The target is the C-terminal domain of the bacterial T6SS immunity protein Tdi1: MPLTWNDLTVSFTHIDRNKLVEDWKWLVGQSLPILVTSIGDAFLQNESGEIYWLIAGSAEFEKVAESYEEFKIKLQDNELLNEWFLVPLVLQLKEQGSVLERGKLYGFKRLPVLGGKYEPENFELTDIEIHFALSGQMNFLIKDLPDGTQVNFRVSE

The starting design is a 64-residue minibinder: SSERARLTEEQAREVFDQAREEADEDGEVEITFEQFLALFSRFADRDSAELARGFLNYFFLPRR

In silico complex, binder last:
């Protein structure tokens, strides 16, 4: 079955935009989400109107358009769609019977920054707010560690 | 209610204790129970199993 925008995006109209990304403020600052992908990434717009791509699995935040109008034009580029929305992966998940529910997205079982792979087996339906909270907090905790570091956690009272 | 808050803390404690069993006592990144409880409490109205599994998977599952 072909994919539609309902397969590639998650509605968040029921959630305050600031609250949705509050655990990411350390990276995204004042930018606010304008689109959430079904694999747990987001596009945010800053006060100047520039569009940034938040890659939640690895805490990357890259400008992808100078304006919303330019962003809409880029969304017509099939190569960018495949890269941004991970279209082949979403198709695999849908074909395996993992069907999106309202307020859910395909979240990681194990974050990529911790060694998780971008493979269907590493995804499960996840509440959109829990996804951004956990990924934001985890990435914040390890943001200053060198790339490729095996991360070990300790717990304390 | 105070009963709901007590049940939430009990659930958080169970998950945190499981994480302690899997944690490295010499780990370079610290997570306190107070920090975990704050996060867990924010989503007390959600499926508690989903939050528990997410926390354990994101932070503490050993590599295989």
């Amino acid at each position: 079955m072909p994919l539609t925008w309902n397969d590639l995006t998650v509605s968040f109209t029921h959630i305050d935009r600031n609250k949705l990304v509050e655990d990411w403020k350390w990276l995204v600052g004042q930018s606010l989400p304008i689109l959430v992908t079904s694999i747990g990434d987001a596009f945010l717009q800053n006060e100047s109107g520039e569009i940034y791509w938040l890659i939640a699995g690895s805490a990357e935040f890259e400008k992808v358009a100078e304006s919303y109008e330019e962003f809409k034009i880029k969304l017509q580029d099939n190569e960018l769609l495949n890269e941004w929305f991970l279209v082949p992966l979403v198709l695999q998940l849908k074909e395996q019977g993992s069907v999106l529910e309202r307020g859910k997205l395909y979240g990681f079982k194990r974050l990529p920054v911790l060694g998780g792979k971008y493979e269907p087996e590493n995804f499960e339906l996840t509440d959109i707010e829990i996804h951004f909270a956990l990924s934001g907090q985890m990435n914040f905790l390890i943001k200053d560690l060198p790339d490729g570091t095996q991360v070990n956690f300790r717990v304390s009272e | 209610s105070s009963e709901r808050a007590r049940l939430t803390e009990e659930q958080a404690r169970e998950v945190f204790d499981q994480a302690r069993e899997e944690a490295d006592e010499d780990g370079e990144v610290e997570i306190t129970f107070e920090q975990f409880l704050a996060l867990f409490s924010r989503f007390a109205d959600r499926d508690s199993a989903e939050l528990a599994r997410g926390f354990l998977n994101y932070f503490f599952l050993p590599r295989r």

The binder's strand, around V29 to I31, pairs with the target's strand at N152 to S156. Its first helix lies by target V155 and E157, while its other two reach the target helix running from E129 to I142 and the residues nearby. Numbers above 100 always belong to the target, and lower ones to the binder unless noted.

All structures here are computer models, and the effects on binding are predicted from them rather than measured. Each round makes swaps in the best design so far, called the template.

What does A23Y do to a loop alanine that rests on V155? It is predicted to impair binding. The tyrosine only grazes F153, and neighboring D24 loses its contact with N152 and its backbone hydrogen bond to F153. The ring probably needs more room than the loop offers.

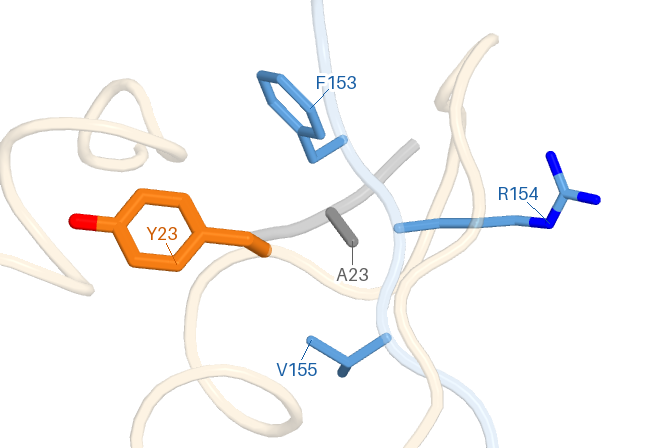
A23Y near target F153, R154 and V155, with the old side chain gray, the new one orange and target residues blue. Here and below, any dashes link polar atoms that lie close in one sampled model; the description keeps to bonds found in a majority of the models.

How does F16N fare, replacing a first-helix ring that lies against V155 and S156? Predicted binding falls sharply, and the model cannot place the binder reliably. A small polar amide is likely a poor cover for valine's nonpolar surface.

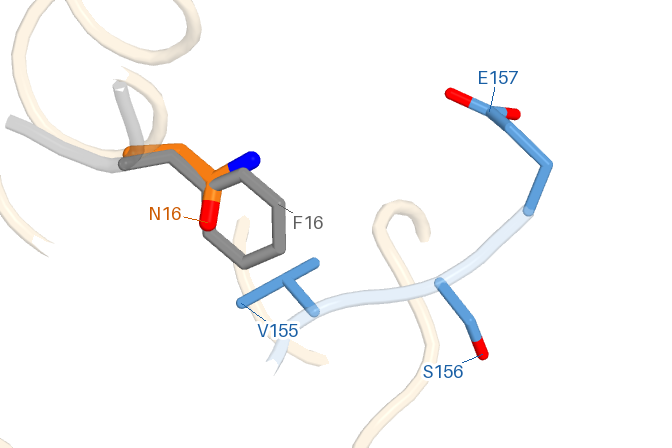
F16N beside target V155, S156 and E157.

What about F16T, F33W and F59Y together? F16 covers V155 and S156, F33 shares a backbone hydrogen bond with S156, and F59 touches M138, L141 and F153. The trio is predicted to impair binding severely, leaving no trustworthy pose. Losing the ring at 16 again is a plausible cause, but the effects cannot be separated.

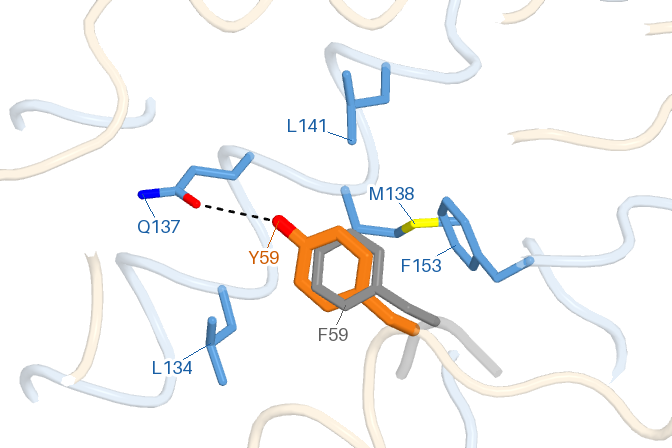
F59Y among target M138, L141 and F153.

What happens with V29Q, where the valine meets L141 and F153 and pairs its backbone with N152 and R154? Modelled binding is much weaker, and no dependable arrangement emerges. Valine's compact, branched side chain favors strands and suits nonpolar neighbors, and glutamine probably gives up both advantages.

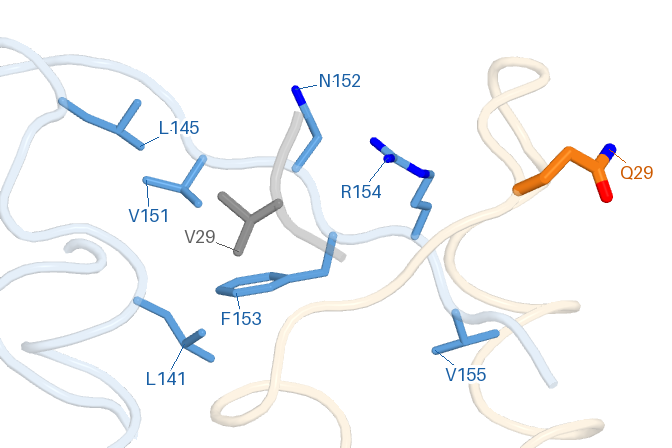
V29Q overlaid on the template's pose, near target L141, V151 and F153.

How does L39F change things in the second helix, where leucine leans on Q137? Predicted binding stays about the same, so the template stands. The phenylalanine touches L134 instead, while E50 slips off T126, apparently an even trade.

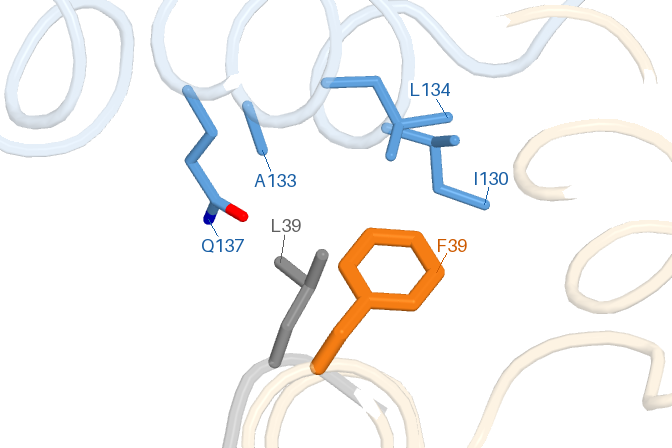
L39F near target L134 and Q137.

What comes of combining A23I, F55W and Y58E? A23 sits on V155, F55 brushes L134, and Y58 nestles among F108, L111, L134, S135 and M138. The set is predicted to impair binding heavily, and the binder's placement becomes uncertain. A negative charge in that largely nonpolar pocket may be costly, though either bulkier replacement could also contribute.

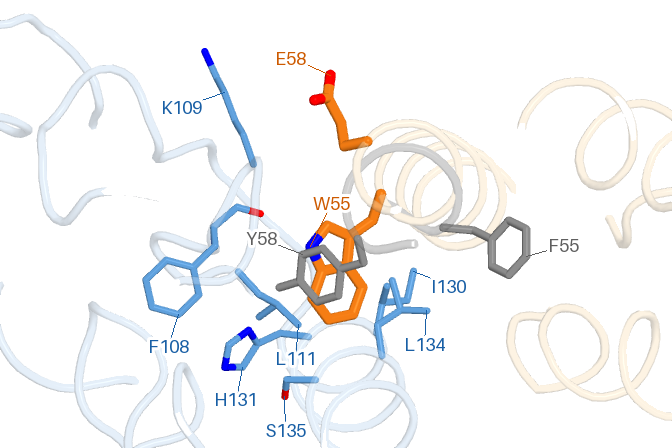
Y58E and F55W overlaid on the template's pose, near target F108, L111 and L134.

Where do A23D, G27E and L61A lead? Besides A23's contact with V155, these loop positions supply backbone hydrogen bonds from G27 to R154 and from L61 to R110. Binding is predicted to weaken. The new aspartate finds no lasting partner, the alanine skims L114, and the glutamate reaches L145, T149 and N152. N57 gains hydrogen bonds, but the D24–F153 bond and R20–E157 salt bridge disappear, suggesting a shift that costs more than it gains.

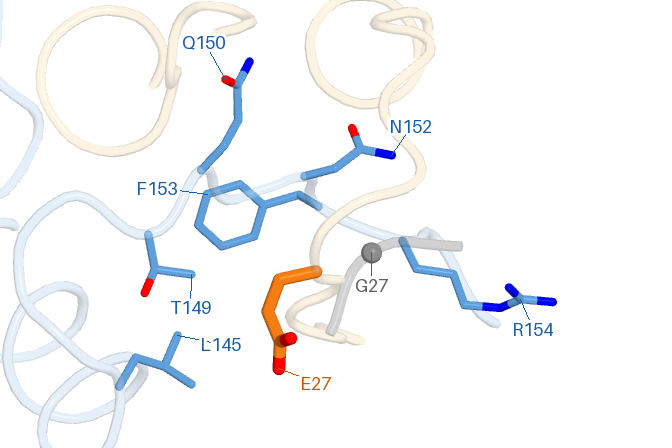
G27E near target L145, T149 and N152.

What is the effect of D17E, L37Y and Y58R? Of the old residues, only Y58, in its pocket by F108 and L111, steadily touches the target. The prediction is a large loss of binding. Positions 17 and 37 still make no steady contact, while the arginine meets K109 and L134 and forms a salt bridge with E124. Leaving F108 and L111 may hurt, as may the loss of the R13 and R20 salt bridges to E157.

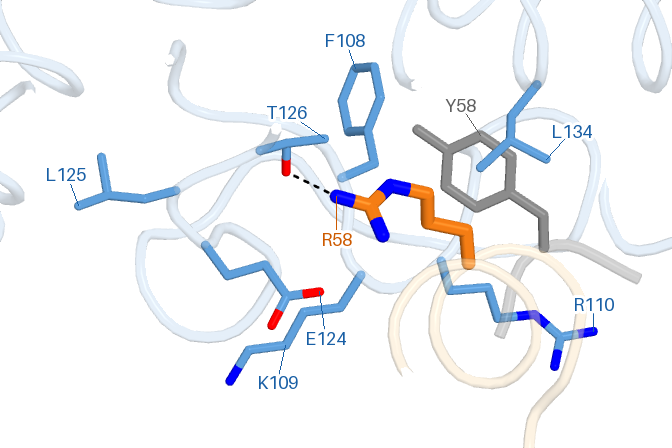
Y58R near target K109, E124 and L134.

And Y58H alone, in that same pocket of F108, L111, L134, S135 and M138? This swap is predicted to improve binding and enters the template. Histidine keeps F108, L111 and L134, adds R110, and hydrogen-bonds to the K109 backbone, while its own backbone bonds to R110. A smaller polar ring seems able to keep the nonpolar contacts while engaging the target's loop.

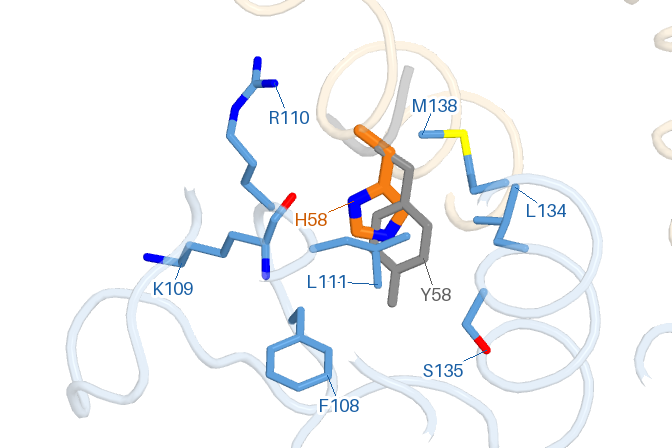
Y58H among target F108, K109, R110, L111 and L134.

How does A23S compare with the alanine on V155? Expected binding declines. Serine makes only glancing contact with F153, R154 and V155. Since tyrosine also fell short, the position appears to prefer something both small and nonpolar.

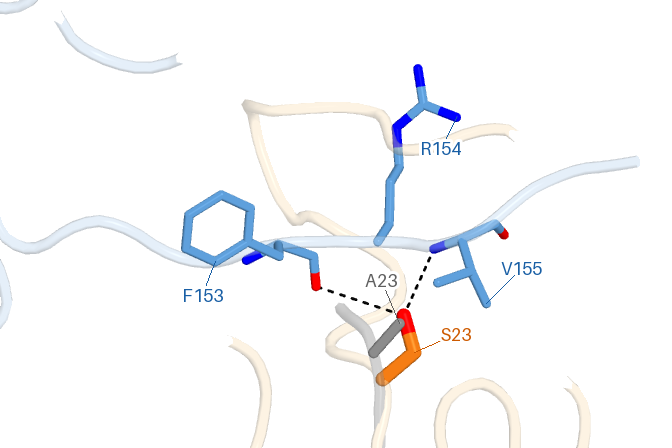
A23S beside target F153, R154 and V155.

What does V29Y bring to the strand, where valine now touches L141, V151 and F153? It is predicted to impair binding greatly. The backbone pairing survives, but tyrosine trades L141 for L145, and the distant R13–E157 and L61–R110 links break. The bulky ring may push the whole binder out of position.

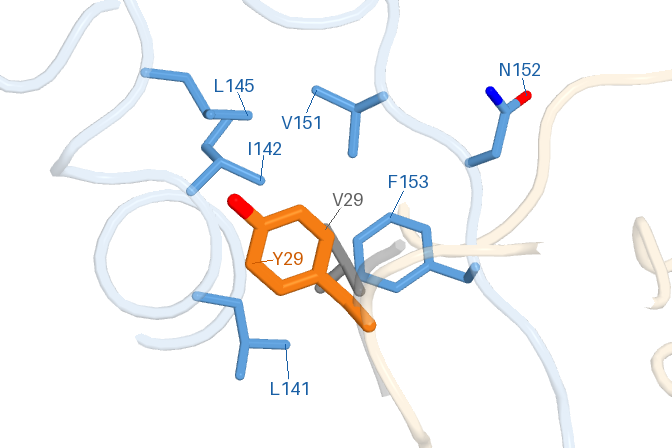
V29Y among target L141, L145, V151 and F153.

What follows from E28N, G54L and P62G? E28 pairs its backbone with N152, G54 scarcely reaches L134, and P62 has no regular partner. Together they are predicted to improve binding, and all three join the template. Asparagine adds hydrogen bonds to the backbone of Q150 and N152, leucine settles against L134, and the new glycine brushes R110. Both the added bonds and the fuller packing could help, though no swap is tested alone.

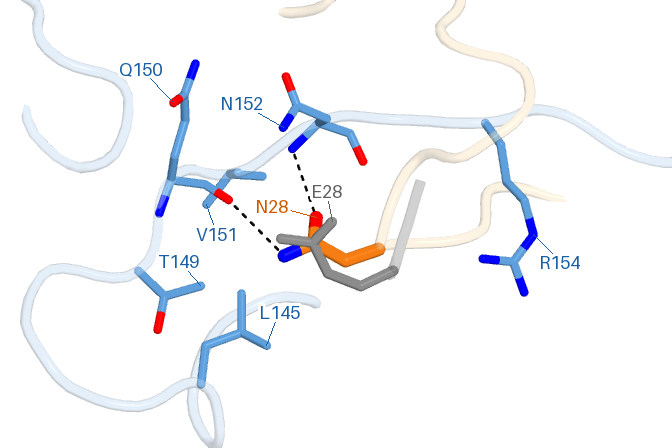
E28N near target Q150, V151 and N152.

How do F43Q, E50S and R53L play out? F43 lies on E129, I130 and A133. E50 forms a salt bridge with K104 and touches D127 and I130, while R53 forms one with E124. Predicted binding drops steeply, with no convincing pose. Removing a ring and both charges probably strips too much from this side, though their shares are unknown.

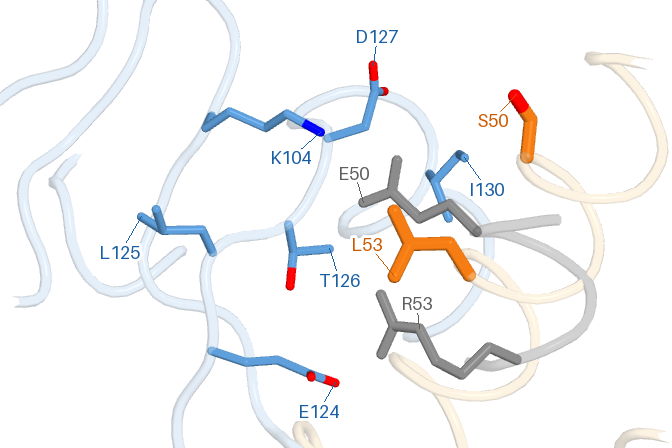
E50S and R53L overlaid on the template's pose, near target K104, E124 and D127.

What about E25D, G27N and Q35M? E25 grazes R154, G27 bonds to it through the backbone, and Q35 skims L141. The combination is predicted to impair binding substantially. The aspartate loses contact, the asparagine lies along N152 to R154 and bonds to the F153 backbone, and the methionine rests on L141. Meanwhile D24 lets go of N152 and F153, perhaps because the loop needs a backbone shape that comes easily to glycine.

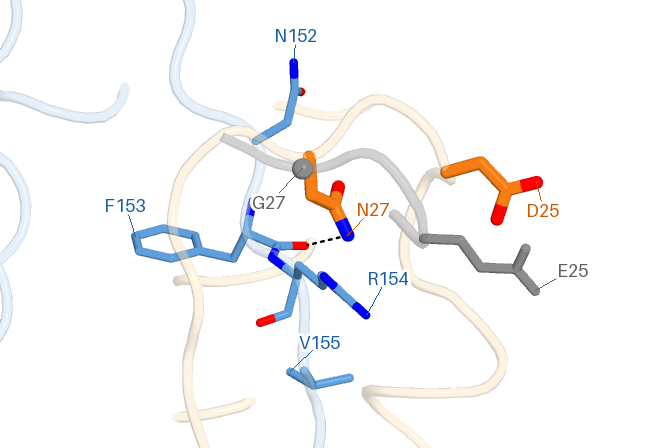
G27N and E25D beside target N152, F153 and R154.

How does that loop take E25Y, G27E and N28L? Here E25 and G27 meet R154, and N28 hydrogen-bonds to Q150 and N152. Modelled binding is far poorer. All three newcomers touch the target only lightly, and the A23–V155 and D24–F153 contacts vanish. Leucine lacks asparagine's hydrogen-bonding amide, and losing the glycine may also distort the loop.

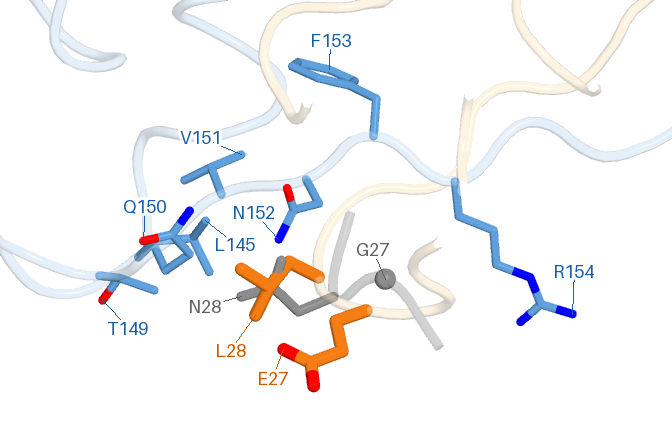
N28L and G27E near target Q150, N152 and R154.

What does F16M do in place of the ring on V155 and S156? It is predicted to impair binding sharply, and the model settles on no reliable pose. Methionine is nonpolar but flexible, so a broad, rigid ring seems to matter beyond greasiness alone.

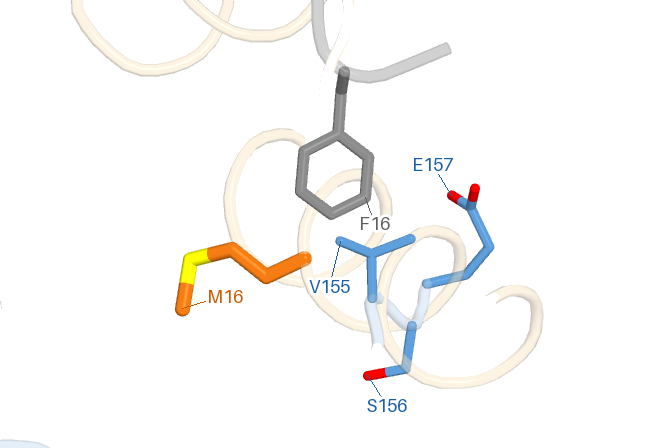
F16M overlaid on the template's pose, beside target V155, S156 and E157.

And F16W with A19G and R63S? F16 covers V155 and S156, while A19 just reaches V155 and R63 just reaches R110. This set is predicted to improve binding and becomes the template. Tryptophan stays on V155 and adds a hydrogen bond to E157, the glycine has no steady contact, and the serine brushes V151. A larger ring with a hydrogen-bond donor is a plausible explanation, but the credit belongs to the set.

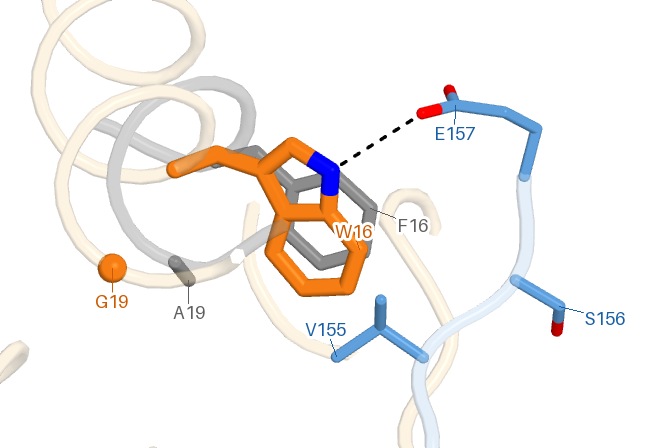
F16W and A19G beside target V155, S156 and E157.

The best design carries F16W, A19G, E28N, G54L, Y58H, P62G and R63S. It has a confidently modelled interface and is predicted to bind far better than the start: SSERARLTEEQAREVWDQGREEADEDGNVEITFEQFLALFSRFADRDSAELARLFLNHFFLGSR

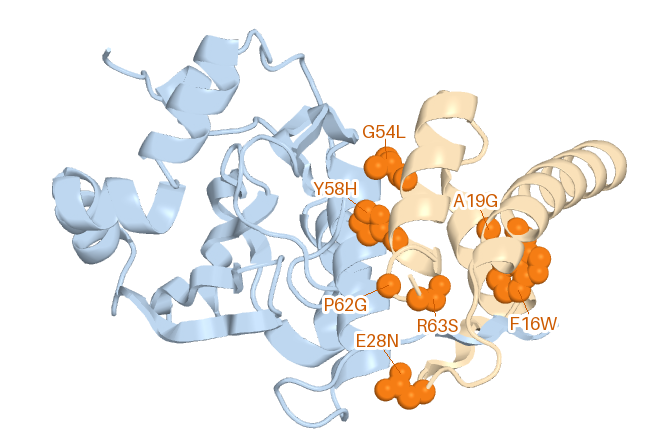
The final complex, with the target pale blue, the binder pale orange and the changed side chains as orange spheres.

So what does this target want? The predictions favor backbone pairing with its N152 to S156 strand, supported by a compact valine at binder position 29, a large aromatic at 16 and alanine at 23. The best loop also keeps G27 and has a hydrogen-bonding asparagine at 28.

Along the target helix, the favored design lays nonpolar F43, L54, F55 and F59 over I130, A133, L134 and M138, and position 39 accepts leucine or phenylalanine. Histidine is preferred at 58, resting on L111 and L134 in the final model. Salt bridges line the edges: R13 and R20 to E157, R42 to target E22 and D23, R46 to D127 and E129, E50 to K104, and R53 to E124.

The predictions argue against losing the ring at 16 and against bulky or polar replacements at 23 and 29. Replacing G27, putting glutamate or arginine at 58, and removing F43, E50 and R53 also look risky, though those changes are seen only in combinations.